# Sequence changes in a nanobody against a Y3-like glycan-binding protein

The target is the glycan binding protein Y3-like domain-containing protein of *Monilinia vaccinii-corymbosi*.

Target sequence: MKLFNLSIFTVLSLTSSTAHADCFTTGYVGVPSLAYNQIEKICGEDLAGNLAINLSKGKCLPLQSFHYDFTIYNLKKGQNSLSVGDCVAYMKKQIACSRGGDTSYSNIGWRFVADPNAGDCLH

Starting nanobody, numbered sequentially along the chain: QVQLQESGGGLVQAGGSLRLSCKASGITSGIRRMTWYRQAPGKERELVALINFFGSTKTVDSVKGRFTISRDNVQNTVYLEMNNLKPEDTAVYYCNAKVHGFEPQYWGQGTQVTVSS

This is the structural model for those sequences.
Amino acid sequence: MKLFNLSIFTVLSLTSSTAHADCFTTGYVGVPSLAYNQIEKICGEDLAGNLAINLSKGKCLPLQSFHYDFTIYNLKKGQNSLSVGDCVAYMKKQIACSRGGDTSYSNIGWRFVADPNAGDCLH
Amino acid sequence: QVQLQESGGGLVQAGGSLRLSCKASGITSGIRRMTWYRQAPGKERELVALINFFGSTKTVDSVKGRFTISRDNVQNTVYLEMNNLKPEDTAVYYCNAKVHGFEPQYWGQGTQVTVSS
Repeated sequence: MKLFNLSIFTVLSLTSSTAHADCFTTGYVGVPSLAYNQIEKICGEDLAGNLAINLSKGKCLPLQSFHYDFTIYNLKKGQNSLSVGDCVAYMKKQIACSRGGDTSYSNIGWRFVADPNAGDCLH
Repeated sequence: QVQLQESGGGLVQAGGSLRLSCKASGITSGIRRMTWYRQAPGKERELVALINFFGSTKTVDSVKGRFTISRDNVQNTVYLEMNNLKPEDTAVYYCNAKVHGFEPQYWGQGTQVTVSS
């Protein structure tokens, strides 16, 4: 006499694979691949490094019909240092949001914004 | 939910100076750009100067070298320092804010600048 083999199929809900980013739900739809190609240069040249208390840094990336605004904010109560690697990794999480994202990471004391907008960097 | 209040306008003689202020209040997180516009009677509203949240600025050619835009992020205030004023600078000056991730713009009520000859 063979026993009932109870096959338990657990349907695992796919958790969001947007690795801890607060995505904008409205606004201009960007093109992540175009921003990905440039973010290592922007982080290395413009964003990474030391930033004093209460300061932010930003860079506009012009793309023909639109642009991305990238901004970092120091959240520590003193000077904070951002590596190029961390700048790239965390900014890519914002870029992966189709309309951009704005996420604070208290564990590293940084806020990252990637924000696609219509027009050139001056609009 | 951003409210903008302009101040600092008035009557000034040609060659004089004024400093306009635009204070933002309400939910101001995410303001990415503050812009001064002006509108003279019978004309379209025109951009004068802007400042991005990360400090980049632009001024239009007609006021370049005379007007300077700056900001104070602690007080959520943007300034327009206007020097060597001319009668053609006479207009209502409006402050405008754009926020990250949202398309809507927020406008102040405007402040009158009158430059007499």

Every structure, contact and ranking below was computed; none of the binding was measured in an assay.

## The CDR3 loop beside Phe24, Gly27 and Asp115

The first candidate carried four changes to the starting nanobody: tyrosine in place of Leu50 in CDR2 and, in CDR3, threonine in place of Lys98, aspartate in place of His100 and asparagine in place of Gly101. It was predicted to bind worse, and the starting design was kept. In that design, His100 packed against the target's Phe24, Val113 and Asp115 and hydrogen-bonded to Asp115. The backbone of Gly101 bonded to the target's Thr26, Gly27 and Asp115. Leu50 made only marginal contact with the target's Leu122, and Lys98 had no lasting contact. The changed version had no reliable predicted placement, so its new contacts cannot be described. One plausible factor is that aspartate at position 100 sets a negative charge near the target's Asp115, but four changes came together.

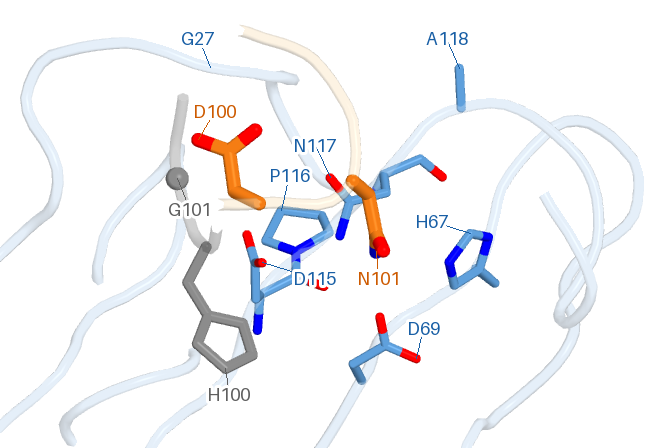
Aspartate in place of His100 and asparagine in place of Gly101, near the target's Gly27, Asp115 and Asn117; the old side chains are gray, the new ones orange and the target's residues blue. Throughout, dashed lines are the polar contacts of just the one model drawn; a bond that most other predictions lack is treated as absent in the text.

The next candidate, again built on the starting design, had glutamate in place of Lys98, arginine in place of His100, arginine in place of Phe102 and alanine in place of Glu103. The result was a predicted loss, and nothing was carried forward. His100 had the contacts already described, Phe102 merely grazed the target's Thr26 and Gly27, and Lys98 and Glu103 touched nothing consistently. Again the model gave no dependable placement. Arginine at position 100 would have a charge opposite to that of Asp115, so simple charge matching does not account for the loss, and the contacts offer no other explanation.

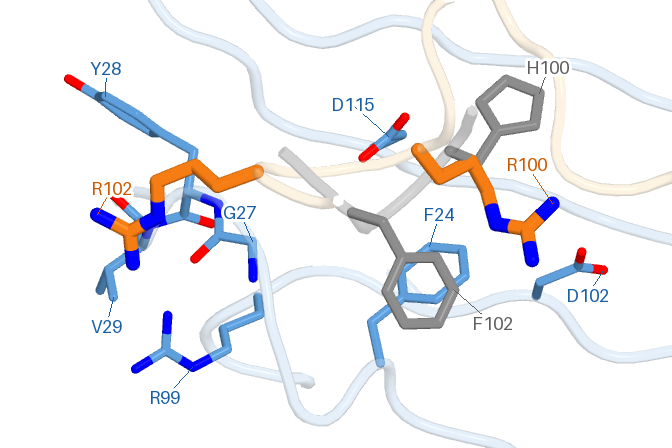
Arginine in place of His100 and of Phe102, with the target's Phe24, Gly27 and Asp115 among the residues drawn.

## The CDR1 arginines and the tip of CDR2

Another candidate from the starting design placed phenylalanine at Arg32 and isoleucine at Arg33 in CDR1, with isoleucine in place of Leu50 and threonine in place of Lys58 in CDR2. By the score it was inferior, so the starting design remained the best. Arg32 had formed salt bridges with the target's Asp69 and Asp115, and had hydrogen-bonded to and packed against Asn117. The side chain of Arg33 had bonded to the backbone of Cys121, Leu122 and His123, also packing on His123. Leu50 and Lys58 each made slight contact with Leu122. No trustworthy pose was available for the variant. A likely contributor is that phenylalanine and isoleucine have neither the charge nor the polar groups of the arginines they replaced.

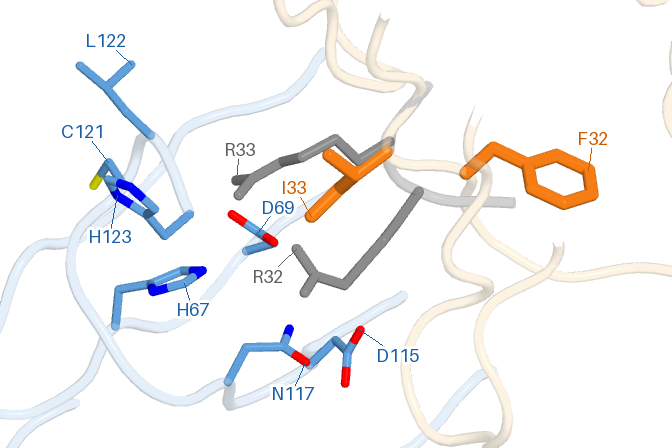
Phenylalanine in place of Arg32 and isoleucine in place of Arg33, near the target's Asp69, Asp115, Asn117 and His123.

The following candidate had a single change, tryptophan in place of Phe54 in CDR2. It was superior by the score and became the best design so far. Phe54 had packed against the target's Gly58, Lys59, Cys60 and Asp69; Trp54 packed against Lys57 and Gly58. Elsewhere, the binder's Arg33 gained a salt bridge with the target's Asp69, and Lys98 now packed on His123. Because the change was made alone, the predicted gain belongs to it, perhaps because the larger aromatic ring suits this patch.

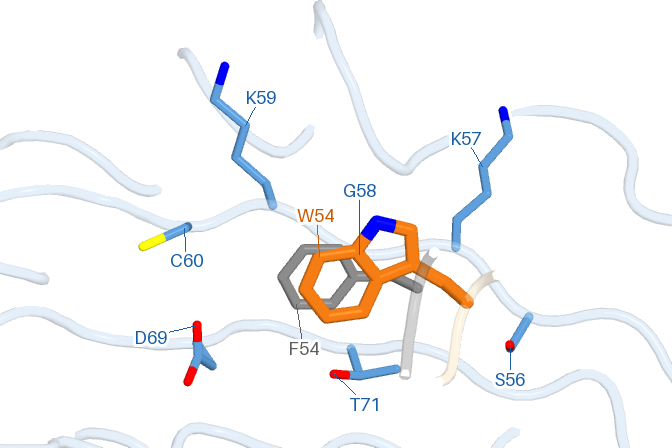
Tryptophan in place of Phe54, beside the target's Lys57, Gly58, Lys59 and Asp69.

Onto this tryptophan-bearing design came a candidate with tyrosine in place of Ser29, methionine in place of Arg32, tyrosine in place of Arg33 and serine in place of Lys98. A predicted loss followed, and the changes were dropped. Ser29 had only brushed the target's Arg111. Arg32 still held Asp69, Asp115 and Asn117, and its side chain also bonded to the backbone of His123. Arg33 paired with Asp69 and bonded through its side chain to the backbone of Cys121 and His123, while Lys98 packed on His123. The replacements could not be placed with confidence. Neither methionine nor tyrosine brings a positive charge to Asp69, which may explain part of the loss.

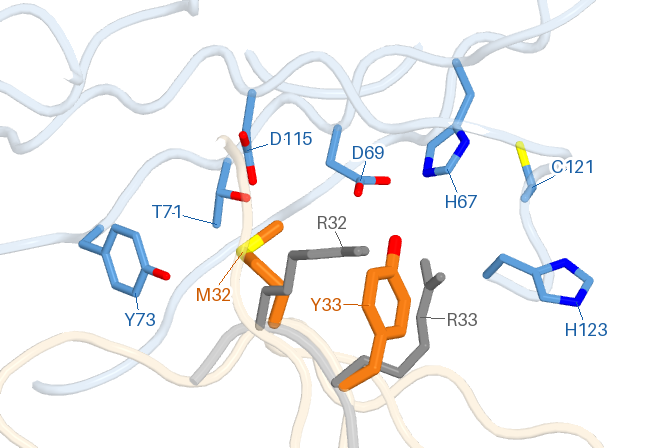
Methionine in place of Arg32 and tyrosine in place of Arg33, with the target's Asp69, Asp115, Cys121 and His123 among the residues drawn.

A further candidate combined histidine in place of Arg32, alanine in place of Val99, tyrosine in place of His100 and lysine in place of Glu103. It was predicted to bind much worse, leaving the best design so far unchanged. Arg32 had the same charged and polar contacts as before. His100 packed on the target's Phe24 and Val113 and hydrogen-bonded to Tyr73; Glu103 packed on Gly27, and Val99 only skimmed Asp115. The new contacts could not be modelled reliably. Histidine is smaller than arginine and often uncharged, so it may answer the target's aspartates less well, though the other changes may matter too.

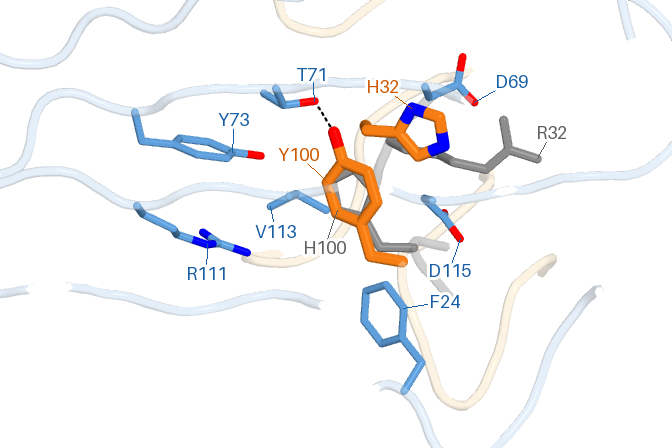
Histidine in place of Arg32 and tyrosine in place of His100, near the target's Asp69, Tyr73, Val113 and Asp115.

The same parent then received lysine in place of Arg32, valine in place of Phe53 and methionine in place of Gly101. The predicted loss was large, and the parent stayed in place. Phe53 had packed on the target's Ser56 and Tyr73, and the backbone of Gly101 had bonded to Thr26 and Asp115. The altered interface had no firm predicted form. Lysine keeps the positive charge of Arg32, so loss of charge there cannot be the reason; methionine's added bulk at a glycine position may be one, but the three effects are not separable.

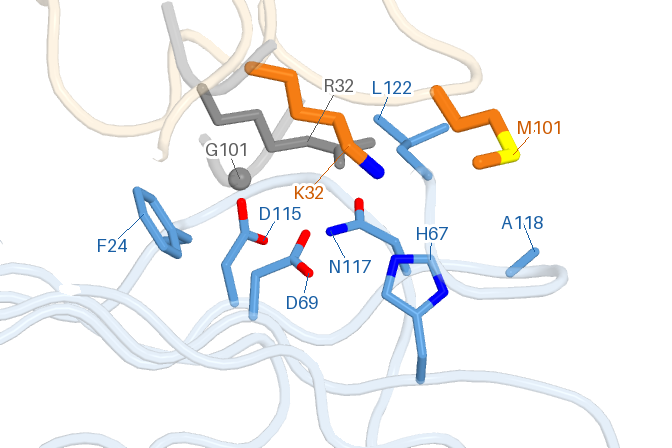
Lysine in place of Arg32 and methionine in place of Gly101, with the target's Asp69, Asp115 and Asn117 among the residues drawn.

The next candidate carried phenylalanine in place of Ser29, glutamate in place of Phe53, asparagine in place of Trp54 and threonine in place of Val99. It ranked far below the best design so far, which was retained. Phe53 had packed on the target's Ser56 and Tyr73, and Trp54 on Lys57 and Gly58; Ser29 and Val99 contributed only light contacts. The variant's pose was too uncertain to interpret. Asparagine lacks the large aromatic ring of Trp54, which plausibly weakened the CDR2 tip, but the changes were not tested apart.

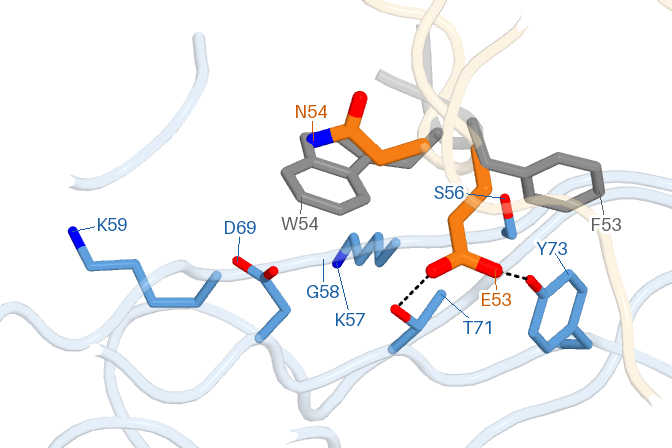
Glutamate in place of Phe53 and asparagine in place of Trp54, near the target's Ser56, Lys57, Gly58 and Tyr73.

## Positions 33 and 53, between Cys121 and Ser56

Here the candidate had lysine in place of Arg33, proline in place of Phe53 and arginine in place of Glu103. It gave a large predicted gain and became the best design so far. Lys33 lost the salt bridge with the target's Asp69, but its side chain kept the bonds to the backbone of Cys121 and His123 and packed on His123. Pro53 exchanged packing on Ser56 and Tyr73 for a backbone hydrogen bond to Ser56. Arg103 packed on Gly27, as Glu103 had, and the backbone of Ser29 gained a bond to Arg111. Lysine may work at position 33 because it remains positive and polar. The contacts alone do not explain so large a gain, nor which change earned it.

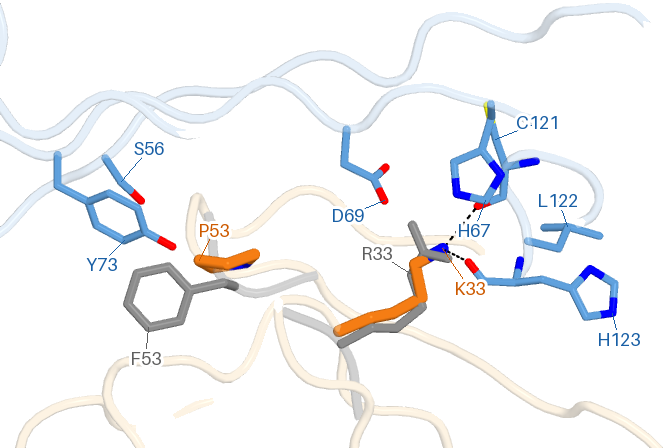
Lysine in place of Arg33 and proline in place of Phe53, near the target's Ser56, Asp69, Cys121 and His123.

From that design, a candidate took glycine in place of Lys33, valine in place of Leu50, glutamate in place of Pro53 and glutamate in place of Phe102. By the score it was far inferior, and it was set aside. Gly33 had no steady contact with the target, and Val50 only grazed Leu122, where Leu50 had packed. Glu53 hydrogen-bonded to Tyr73 instead of Ser56, while Glu102 kept the marginal contacts of Phe102. New bonds from Trp54 to Thr71 and between the backbones of Gly101 and the target's Gly27 did not offset the rest, and His100 lost its bond to Tyr73. Glycine has no side chain with which to replace lysine's bonds, a probable part of the loss.

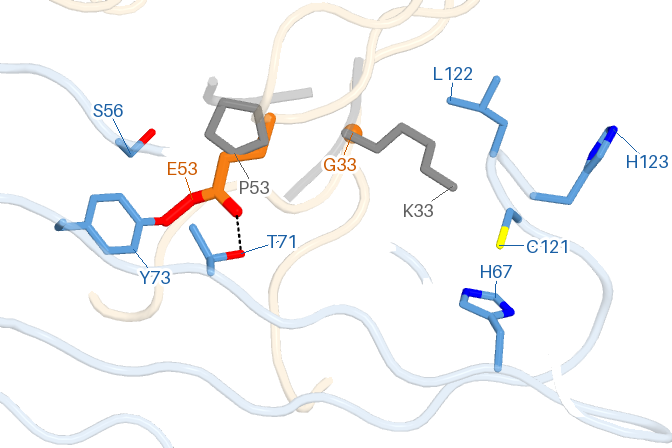
Glycine in place of Lys33 and glutamate in place of Pro53, near the target's Ser56, Tyr73, Cys121 and His123.

Aspartate in place of Arg32, alanine in place of Gly101 and tryptophan in place of Arg103 made up the next candidate. It was predicted to bind far worse, and the parent was kept. Arg32 had paired with the target's Asp69 and Asp115, Gly101 had bonded through its backbone to Thr26 and Asp115, and Arg103 had packed on Gly27. No new contact could be assigned with confidence. Aspartate would bring a negative charge towards two negative residues, a likely source of repulsion, although the other two changes may have contributed.

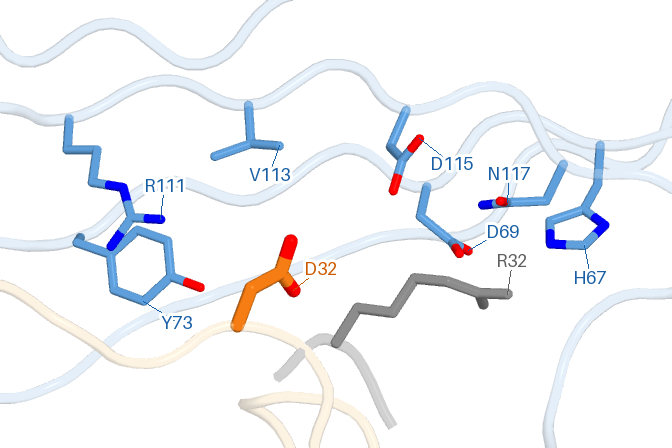
Aspartate in place of Arg32, with the target's Asp69, Asp115 and Asn117 among the residues drawn.

A candidate with asparagine in place of Ser29, alanine in place of Ile31 and glycine in place of Pro53 came next. The outcome was a predicted loss, so none of these changes was adopted. Asn29 kept the backbone bond to the target's Arg111 and also packed on it. Gly53 preserved the backbone bond to Ser56, and Trp54 additionally packed on Lys59. Ala31 lost only the faint contact Ile31 had with Tyr73. These largely preserved contacts do not explain the poorer ranking.

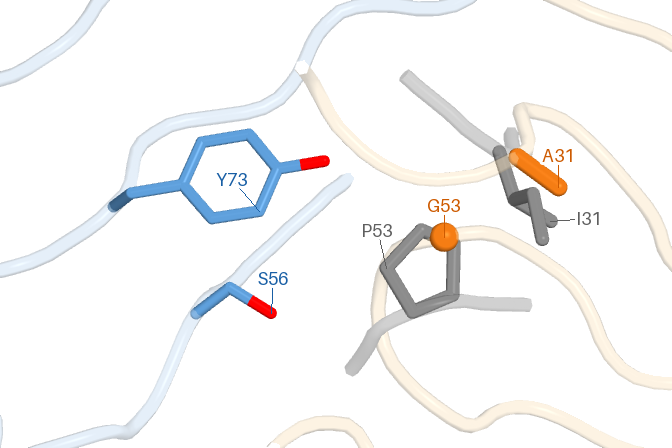
Alanine in place of Ile31 and glycine in place of Pro53, beside the target's Ser56 and Tyr73.

## Around Leu122 and His123

The following candidate placed aspartate at Ser29, phenylalanine at Lys58, serine at Phe102 and alanine at Pro104. It was superior by the score and became the best design so far. Asp29 kept the backbone bond to the target's Arg111, and Phe58 packed on Leu122 as Lys58 had. Ser102 touched Thr26, Gly27 and Asn117 only lightly, and Ala104, like Pro104, had no steady contact. Lys33 now also packed on Leu122 and Trp54 on Lys59, while Arg32 lost its salt bridge with Asp115. Phenylalanine may suit the apolar Leu122 better than lysine, but the gain belongs to the four changes jointly.

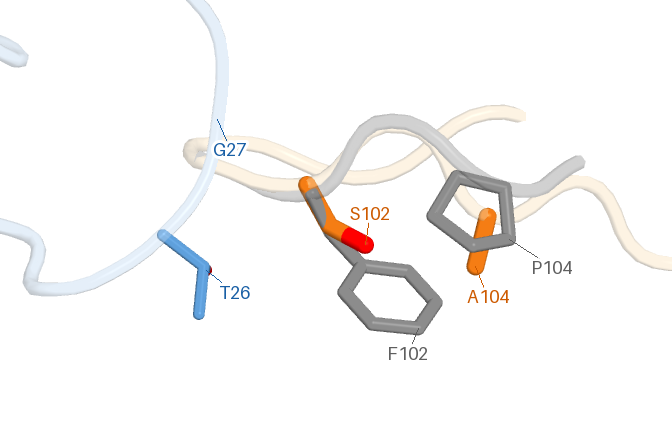
Serine in place of Phe102 and alanine in place of Pro104, beside the target's Thr26 and Gly27.

Next, valine in place of Lys33, glycine in place of Pro53 and glycine in place of Lys98 were combined on the new parent. A large predicted loss resulted, and the parent was retained. Lys33 had bonded through its side chain to the backbone of Cys121 and His123 while packing on Leu122 and His123. Pro53 had bonded to Ser56 and packed on Tyr73, and Lys98 had packed on His123. The variant's own contacts remained unresolved. Valine's side chain cannot form hydrogen bonds, which probably mattered, without excluding the two glycines.

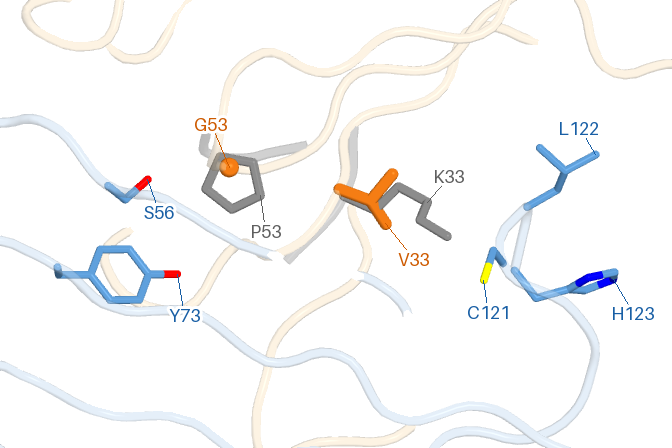
Valine in place of Lys33 and glycine in place of Pro53, near the target's Ser56, Tyr73, Cys121 and His123.

The same parent was then given asparagine in place of Asp29, glutamate in place of Lys33, alanine in place of Leu50 and leucine in place of Val99. It was predicted to bind far worse and was not carried forward. Glu33 still packed on Leu122 but lost the bonds to Cys121 and His123. Asn29 lost the backbone bond to Arg111, whereas Ala50 and Leu99 kept contacts like those of their predecessors. Arg32 regained its salt bridge with Asp115 but lost its bond to the backbone of His123, and Lys98 no longer packed there. The reversed charge at position 33 may have disturbed this region, though the changes were made together.

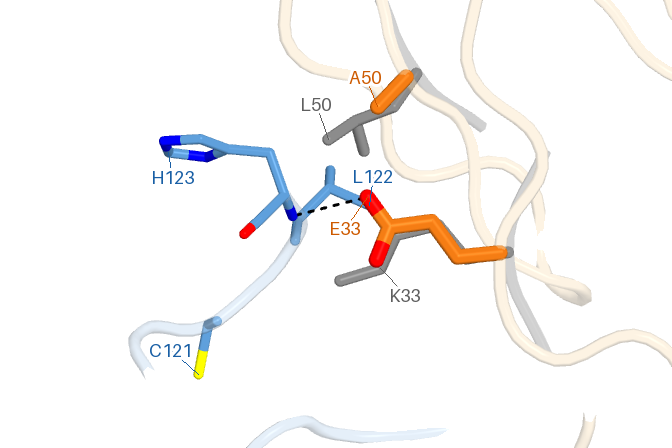
Glutamate in place of Lys33 and alanine in place of Leu50, beside the target's Cys121, Leu122 and His123.

One more candidate on this parent had threonine in place of Arg32, tyrosine in place of Lys33, glutamate in place of Trp54 and methionine in place of Gly101. It ranked far worse, and the parent stood. Arg32 had held the target's Asp69, Asn117 and His123, and Lys33 had bonded to Cys121 and His123. Trp54 had packed across Lys57, Gly58, Lys59 and Thr71, with a backbone bond to Ser56 and a side-chain bond to the backbone of Gly58. Gly101 had bonded to Thr26 and Asp115. The replacements had no settled pose. Uncharged threonine cannot pair with Asp69, one probable reason among several.

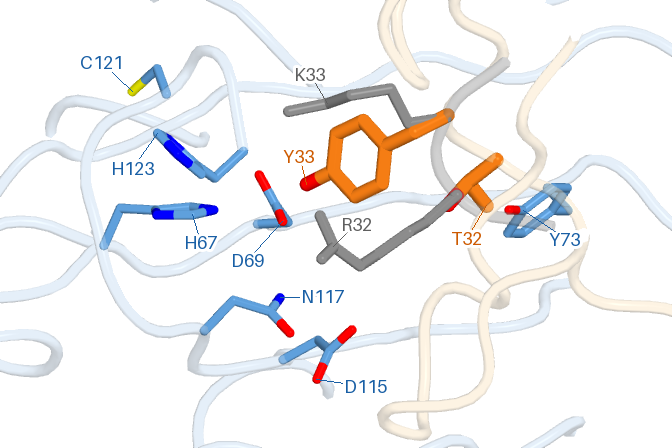
Threonine in place of Arg32 and tyrosine in place of Lys33, near the target's Asp69, Asn117, Cys121 and His123.

The overall best was therefore the candidate that introduced Asp29, Phe58, Ser102 and Ala104, on top of the earlier Lys33, Pro53, Trp54 and Arg103. It was predicted to bind far better than the starting nanobody.

Best design: QVQLQESGGGLVQAGGSLRLSCKASGITDGIRKMTWYRQAPGKERELVALINPWGSTFTVDSVKGRFTISRDNVQNTVYLEMNNLKPEDTAVYYCNAKVHGSRAQYWGQGTQVTVSS

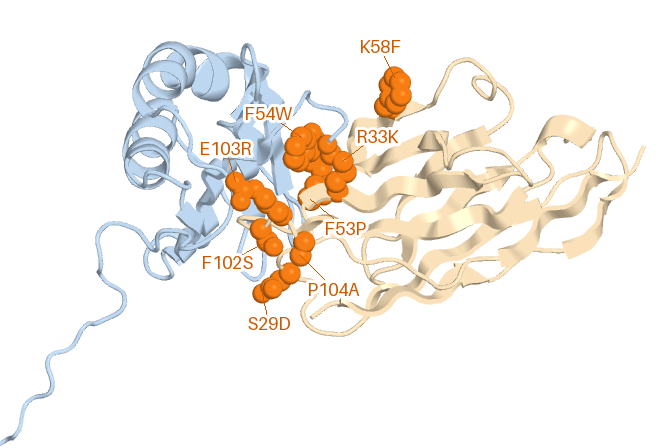
The whole complex of the best design, with the target pale blue, the binder pale orange and the side chains that differ from the start shown as orange spheres.

## What this target wants from a binder

The predictions favor a positive, hydrogen-bonding side chain at positions 32 and 33. Arg32 meets the target's Asp69, Asn117 and His123, and all six replacements tried, even lysine, fell in losing candidates. At position 33, lysine came with a large gain, whereas apolar, aromatic, negative or absent side chains came with losses. Acidic residues at either position are best avoided.

In CDR2, tryptophan at position 54 has the clearest support, because its gain was isolated; it covers the patch from Lys57 to Lys59. Proline at 53 and phenylalanine at 58 arrived in winning groups, so their individual worth is less certain. Leu50 packs on Leu122, and every substitute for it appeared in a losing group.

In CDR3, the predictions favor keeping His100 against Phe24 and Val113, Gly101 for its backbone bonds to Thr26 and Asp115, and Lys98 against His123. Acidic, basic and aromatic replacements of His100 all accompanied losses, as did every side chain added at Gly101. Positions 102 and 104 have little contact and accepted small residues within a winning group. At position 29 the useful contact is a backbone bond to Arg111, so the value of aspartate's side chain there remains open. Most losing changes were grouped, so these preferences are guides to further testing, not proven rules.